# Side-chain replacements in a minibinder for a YbaB/EbfC protein

The target was a nucleoid-associated protein of the YbaB/EbfC family from the Parcubacteria group.

Target sequence: MFNKLKQFKDLRDQAKKIQKQMEDEILEVAKDGIRIKINGANEILELDIEDRLLKEKERLILAIKKVFKDAVHEVQKKMAKRMMGSDINFDALKKLGL

Starting binder: NRSERELRNSPIGIAIRLRRAFDIIENSDDEEEVLSAFSDLLELLAPYLREMKRMASEEEEEEEEQ

In silico complex, binder last:
């Protein structure tokens, strides 16, 4: 009973820590008239499109797809490095997650 | 089902699953739901763990070559 309540608090504390790590990793990619800001949880925070692209629908769609793919790849690499430098113990977390 | 697996593992699918897991863990009063969401969170972190191991191996190989 006591240990179960502490275990749940520990789970929530570790999840909050992981969430903070992922949300704190923010990067911006600007290419082909599109600027995207993304975090380590793959959430789009900002998206700006230059007016000149609004005339060319298919080019705009391709540019968005490419910029998003590039941003996801870059933030994923940075997240891996951030987690390597963190004190999060993933083996201990697996035991708590059962 | 291959289509469902591809969607779940897409960048947007991962973002949706992470947000859902974090929300459940923080706000749910259902212990089984919280434990299941935490298990989902750990599975979503597996690609980062694999990338971390890959980066560590590359550093070791570069040091040995010198």
């Amino acid at each position: 009973m006591f240990n179960k309540l502490k275990q749940f608090k520990d789970l929530r504390d570790q999840a909050k820590k992981i969430q903070k790590q992922m949300e704190d990793e923010i990067l911006e990619v600007a290419k082909d008239g599109i600027r995207i800001k993304i975090n380590g949880a793959n959430e789009i925070l900002e998206l700006d499109i230059e007016d000149r692209l609004l005339k060319e629908k298919e080019r705009l769609i391709l540019a968005i797809k490419k910029v998003f793919k590039d941003a996801v790849h870059e933030v994923q690499k940075k997240m891996a490095k951030r987690m390597m430098g963190s004190d999060i113990n993933f083996d201990a977390l697996k035991k708590l997650g059962l | 089902n291959r289509s469902e697996r591809e969607l779940r593992n897409s960048p947007i699918g991962i973002a949706i699953r992470l947000r859902r897991a974090f929300d459940i863990i923080e706000n749910s009063d259902d212990e089984e739901e919280v434990l299941s969401a935490f298990s989902d969170l750990l599975e979503l972190l597996a690609p980062y763990l694999r990338e971390m191991k890959r980066m560590a191996s590359e550093e070791e190989e570069e040091e040995e070559e010198q």

All structures and effects of sequence changes were computed predictions, not measurements.

## The central hydrophobic contacts and their polar rim

Round 1 made Phe22Thr and Glu31Tyr in the starting binder, the initial template. Phe22 had rested against target Ile18, Gln19 and Met22, while Glu31 had touched target Phe8 and formed a salt bridge with Lys4. The predicted effect was strongly negative. No reliable pose emerged, perhaps because threonine was too small and polar to substitute for the ring.

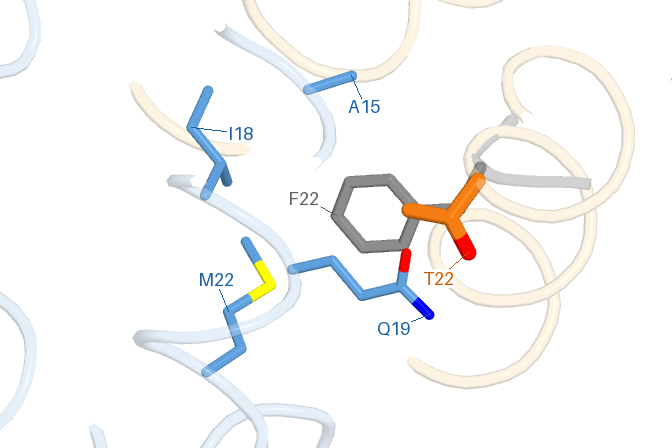
Phe22Thr near target Ile18, Gln19 and Met22, with the old side chain gray, the new one orange and target residues blue. The close-ups each come from a single predicted structure, whose polar contacts are dashed; some don't hold up in repeat predictions, and the text doesn't count them.

Round 2 combined Arg19Lys, Phe22Ala, Ile25Tyr and Met52Leu. Beside Phe22, Arg19 had paired with target Glu23 and Glu43, and Ile25 had met target Arg12 and Ala15. Met52 had lain against target Ala80, Met83, Met84 and Phe90. The prediction was sharply negative, with no dependable placement. Losing the ring again was one possible cause among several.

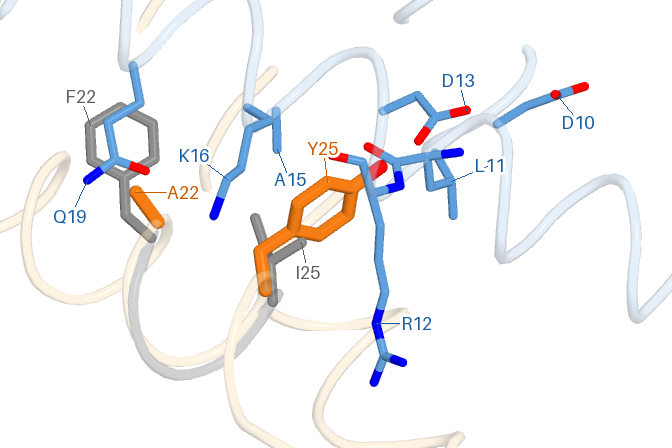
Ile25Tyr and Phe22Ala, overlaid on the earlier pose, near target Arg12, Ala15 and Gln19.

Round 3 tried Ile25Lys and Glu26Val. Ile25 had packed against target Arg12 and Ala15, and Glu26 against target Lys16. The pair had a large negative predicted effect and left the pose uncertain. Adding a positive charge and removing a negative one probably suited this basic stretch of the target poorly.

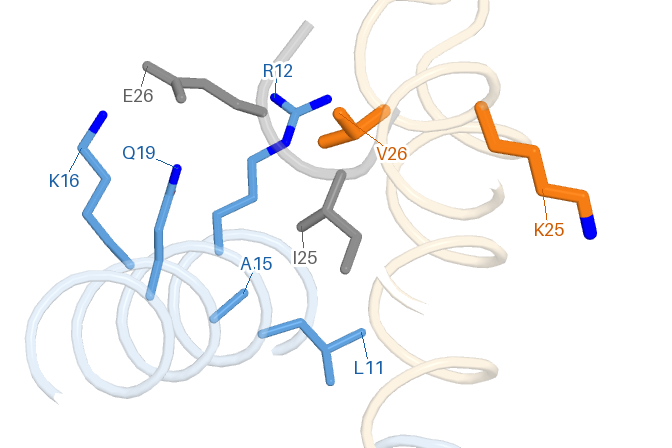
Glu26Val and Ile25Lys, overlaid on the earlier pose, near target Arg12, Ala15 and Lys16.

Round 4 introduced Glu26Lys, Phe38Tyr, Leu45Ile and Pro47Leu. Glu26 had adjoined target Lys16; Phe38, target Leu11, Ala15 and Leu93; and Leu45, target Ile18, Met22 and Phe90. Pro47 had grazed target Gln76. The computed effect was strongly negative, and the binder could not be placed reliably. Charge repulsion or a hydroxyl among nonpolar groups may have contributed.

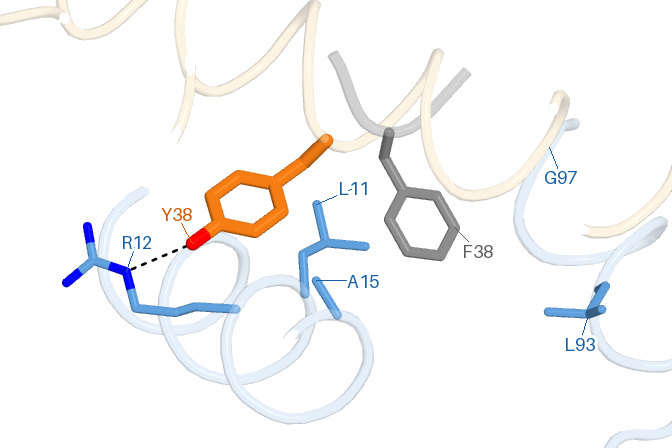
Phe38Tyr beside target Leu11, Ala15 and Leu93.

## Around target Met22 and the acidic patch

Round 5 paired Leu18Phe with Arg19Tyr. Leu18 had contacted target Met22 and Ala41, and Arg19 had bridged target Glu23 and Glu43. The predicted effect was negative. Phe18 retained only target Met22, and Tyr19 found no steady partner, so the missing salt bridges seemed the likeliest cause.

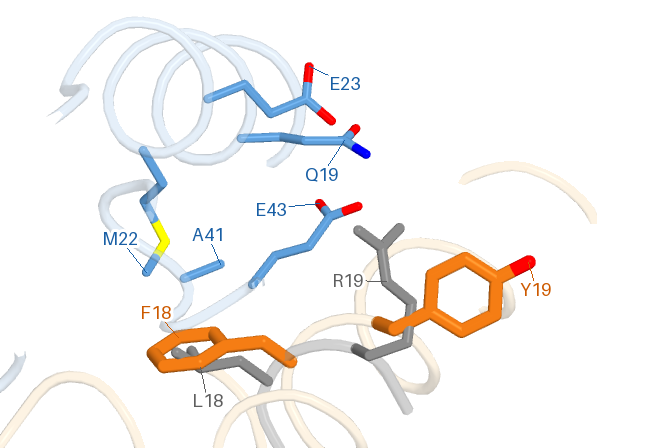
Leu18Phe and Arg19Tyr near target Met22, Glu23, Ala41 and Glu43.

Round 6 made Leu41Ile and Leu45Met. Leu41 had covered target Ala15 and Ile18, and Leu45 target Ile18, Met22 and Phe90. The prediction came out negative. Met45 additionally reached target Met83, but Ile41 only brushed target Ile18, which binder Phe22 also lost. Branching nearer the backbone at position 41 may have loosened this packing.

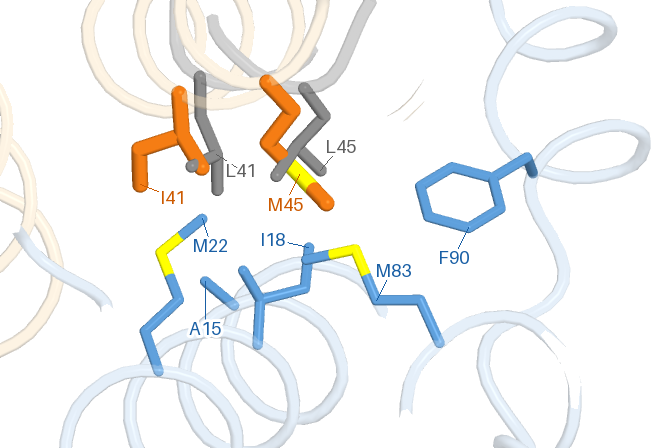
Leu45Met and Leu41Ile among target Ala15, Ile18, Met22, Met83 and Phe90.

In round 7, Leu18Glu and Arg19Asn replaced the leucine facing target Met22 and Ala41 and the arginine facing target Glu23 and Glu43. A strongly negative predicted effect followed, without a trustworthy pose. The replacements probably put a charge on a nonpolar surface while removing the counterpart to the nearby acids.

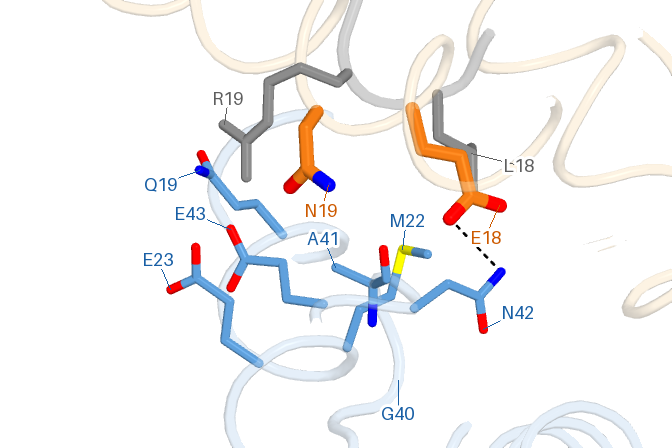
Leu18Glu and Arg19Asn near target Met22, Glu23, Ala41 and Glu43.

Round 8 tested Ile14Tyr with Arg19Tyr. Ile14 had skimmed target Asn42, while Arg19 had held its salt bridges. The effect was computed to be negative. Tyr14 remained peripheral, and this time Tyr19 hydrogen-bonded to target Glu23 and Glu43. Neutral hydrogen bonds were apparently a poor substitute for charge pairing.

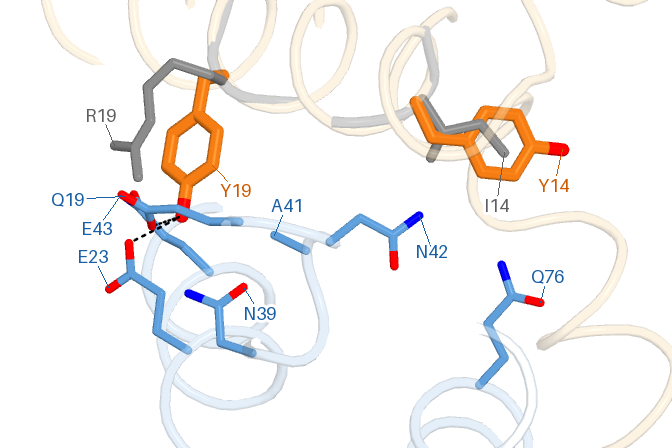
Arg19Tyr and Ile14Tyr near target Glu23, Asn42 and Glu43.

## The target's Leu11 patch and Asn42 loop

Round 9 brought Phe38Ala and Met55Leu. Phe38 had sat against target Leu11, Ala15 and Leu93, and Met55 along target Lys77, Ala80, Lys81 and Met84. The predicted effect was large and negative, and the pose was unresolved. Alanine may have left a cavity, though leucine's shorter reach could also have mattered.

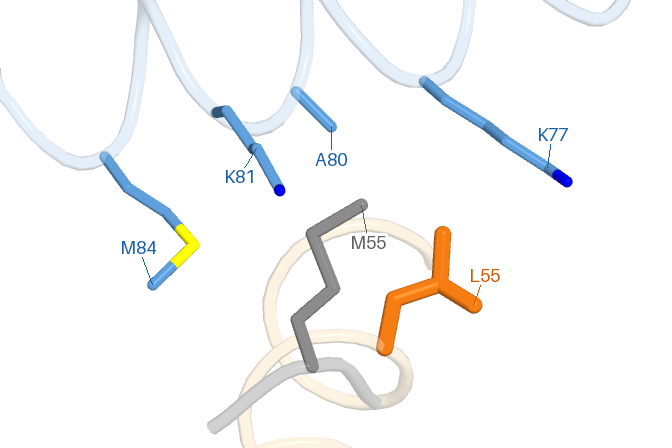
Met55Leu, overlaid on the earlier pose, beside target Lys77, Ala80, Lys81 and Met84.

Round 10 brought Phe38Ile and Glu51Leu. Phe38 had occupied the same patch around target Leu11, and Glu51 had touched target Ala80. The predicted effect was positive, and this variant became the template. Ile38 kept target Leu11 and Ala15, Leu51 kept target Ala80, and binder Glu26 gained hydrogen bonds to target Gln19 and, through a backbone contact, Arg12. A compact hydrophobic residue may have fitted better at 38, or leucine may have suited Ala80 better than a charge did. The round did not separate these possibilities.

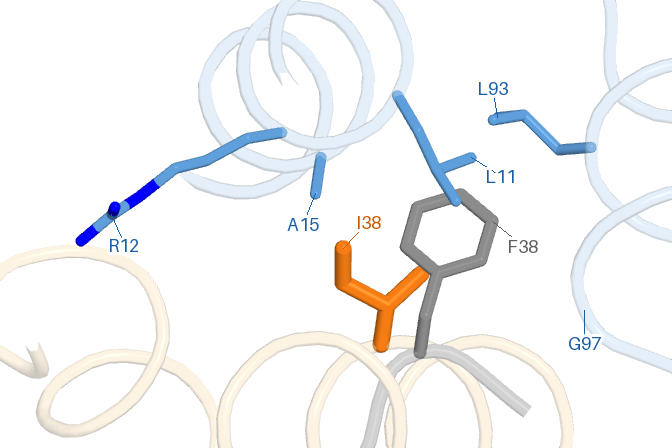
Phe38Ile beside target Leu11, Ala15 and Leu93.

Round 11 applied Ser28Tyr and Ile38Tyr. Ser28, in a binder loop, had made a backbone hydrogen bond with target Arg12, and Ile38 had met target Leu11 and Ala15. The prediction was strongly negative. Tyr28 preserved the bond, but Tyr38 traded target Ala15 for a hydrogen bond to Gln14, and binder Glu26 lost its new bonds. A bulky, polar-tipped ring probably fitted this patch poorly.

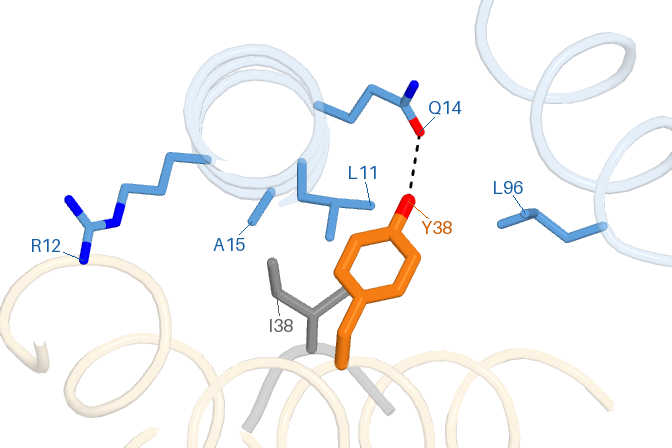
Ile38Tyr near target Leu11, Gln14 and Ala15.

Round 12 combined Pro11Gln, Ala15Tyr, Arg19Glu and Ile25Val. Binder Pro11 and Ala15 had both met target Asn42, with Pro11 also against target Phe68 and Val72. Arg19 had paired with the acidic patch, and Ile25 had contacted target Arg12 and Ala15. Together they had a strongly negative predicted effect and gave no credible pose. Charge reversal at 19 and crowding at the loop were both plausible causes.

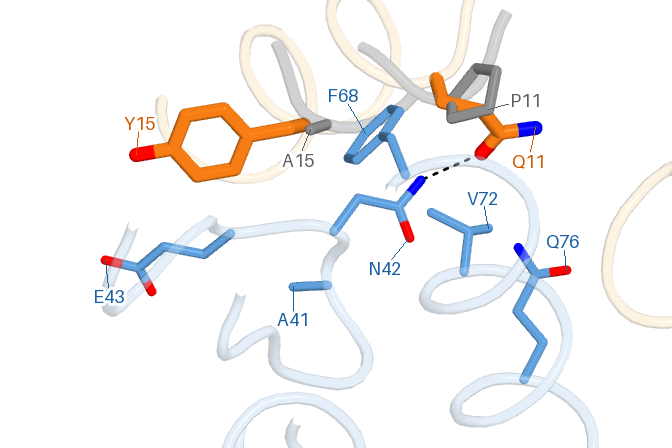
Pro11Gln and Ala15Tyr near target Asn42, Phe68 and Val72.

## The target surface from Gln76 to Leu93

Round 13 introduced Leu18Phe, Tyr48Ile, Ala56Lys and Glu62Asp. Leu18 had touched target Met22 and Ala41. Tyr48 had packed against target Met22, Gln76 and Met79 and hydrogen-bonded to the Gly40 backbone. Ala56 had grazed target Met84, and Glu62 had lacked a steady partner. The computed effect was positive, and all four replacements entered the template.

Phe18 kept leucine's partners, Ile48 lay against target Gln76, Met79 and Ala80, and positions 56 and 62 stayed marginal. Binder Ile38 also reached target Leu96. Better nonpolar fit at 18 or 48 was a reasonable explanation, although neither was isolated. The result also suggested that Arg19Tyr had been the liability in round 5.

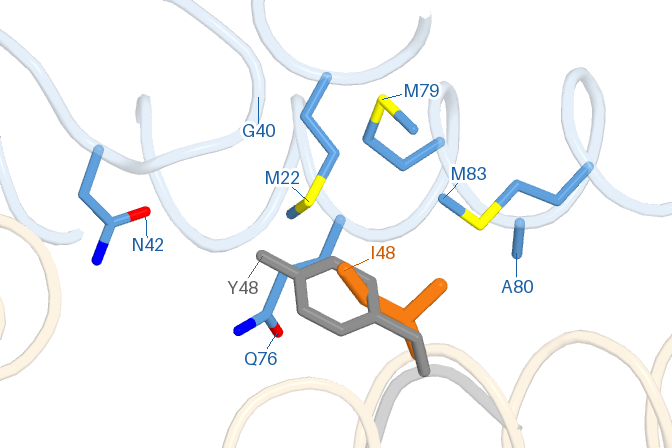
Tyr48Ile among target Met22, Gly40, Gln76, Met79 and Ala80.

Round 14 made Val34Glu, Leu41Val, Leu42Phe and Ile48Lys. Val34 had contacted target Phe8 and Arg12; Leu41, target Ala15 and Ile18; Leu42, target Leu93; and Ile48, target Gln76, Met79 and Ala80. The predicted effect was heavily negative, with no reliable arrangement of the complex. Placing charges at hydrophobic contacts was probably costly, and reshaping the leucines may have added to that.

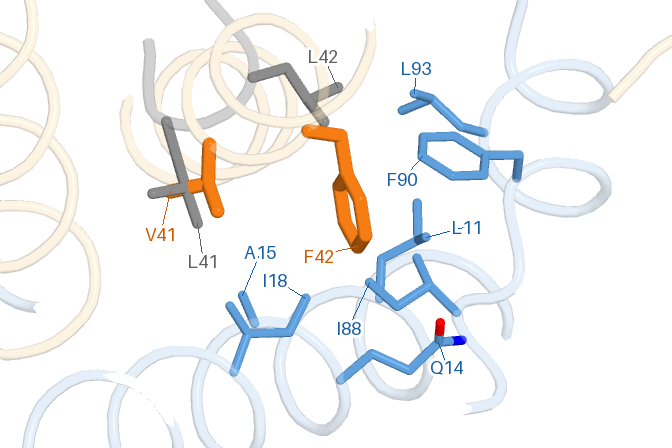
Leu42Phe and Leu41Val near target Ala15, Ile18 and Leu93.

Round 15 tried Ile12Met, Glu26Ser, Leu42Ala and Ile48Val. Ile12 had touched target Phe68, Glu26 had bonded to target Arg12 and Gln19, Leu42 had met target Leu93, and Ile48 had sat by target Met79. The prediction was negative. Met12 and Val48 retained their partners, whereas Ser26 and Ala42 scarcely reached the target, suggesting that those two were too short.

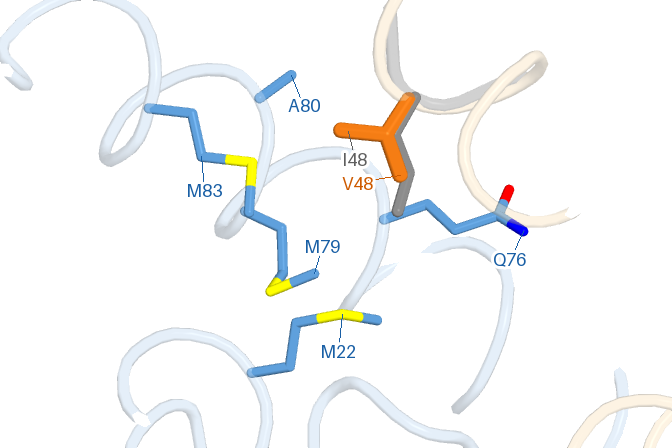
Ile48Val beside target Gln76, Met79 and Ala80.

Round 16 paired Leu51Met with Met52Phe. In this template Leu51 had touched target Gln76, and Met52 had spanned target Ala80, Met83, Met84 and Phe90. A negative effect was predicted. Met51 added target Lys77 and Ala80, but Phe52 lost target Ala80 and Phe90. A rigid ring perhaps followed this surface less well than flexible methionine.

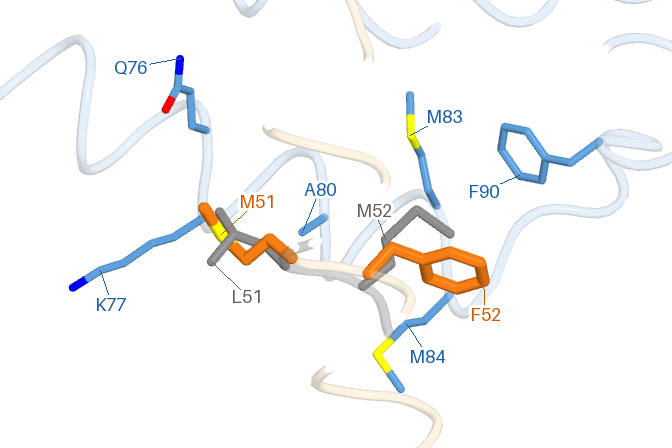
Met52Phe and Leu51Met near target Gln76, Ala80, Met83, Met84 and Phe90.

## Around target Gln19

Round 17 tested Ala15Leu and Phe22Tyr. Binder Ala15 had rested on target Asn42, and Phe22 on target Gln19, Met22 and Ala41. The predicted effect was negative. Leu15 touched more of the loop, while Tyr22 hydrogen-bonded to target Glu23 but left Met22 and Ala41. Binder Glu26 lost its hydrogen bonds and Ile12 lost target Phe68, so the added bulk may have shifted the helix.

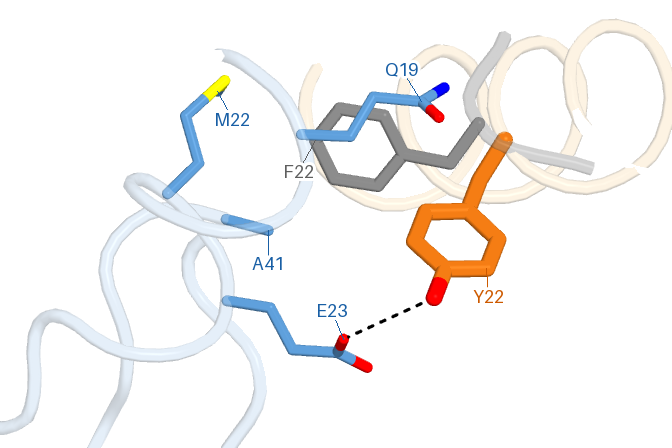
Phe22Tyr among target Gln19, Met22, Glu23 and Ala41.

Round 18 combined Asp23Ser and Glu26Gln with the reversions Phe18Leu and Ile38Phe. Asp23 had made no steady contact, and Glu26 had bonded to target Arg12 and Gln19. Phe18 had met target Met22 and Ala41, and Ile38 target Leu11, Ala15 and Leu96. The computed effect was negative. Leu18 kept the same partners and Ser23 had none, but Gln26 touched only target Lys16, and Phe38 met target Leu11 and Leu93. Lost bonds at 26 and altered packing at 38 were plausible causes.

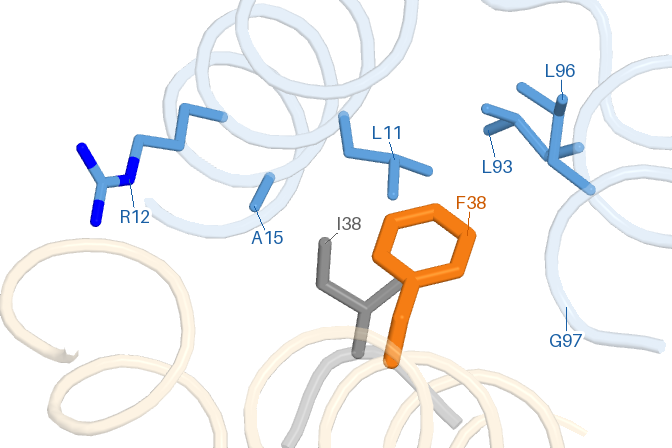
Ile38Phe near target Leu11, Ala15, Leu93 and Leu96.

## The interface as a whole

The best design came from round 13 and carried Leu18Phe, Phe38Ile, Tyr48Ile, Glu51Leu, Ala56Lys and Glu62Asp. Their combined predicted effect relative to the start was strongly positive, and the interface was modelled with confidence.

Final binder: NRSERELRNSPIGIAIRFRRAFDIIENSDDEEEVLSAISDLLELLAPILRLMKRMKSEEEEDEEEQ

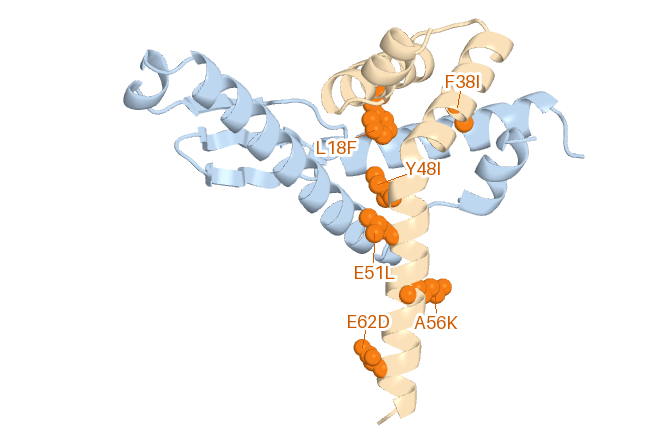
The final complex, with the target pale blue, the binder pale orange and side chains that differ from the start as orange spheres.

The predictions favored a closely fitted hydrophobic face across two binder helices, although every round changed several residues, so individual preferences remained inferences. On the binder, that meant phenylalanine at 18 and 22 against target Met22, isoleucine at 25 and 38 by target Ala15, and leucines at 41, 42 and 45. Against the target helix bearing Ala80, they favored aliphatic residues at 48 and 51 and flexible methionines at 52 and 55.

At the rim, the predictions preferred binder Arg19 opposite target Glu23 and Glu43, binder Glu26 near target Arg12 and Gln19, and a small residue at binder position 15. They disfavored designs that gave up Arg19, shrank core side chains, put tyrosine at 22 or 38, or placed charges at the nonpolar positions 18, 25, 34 and 48.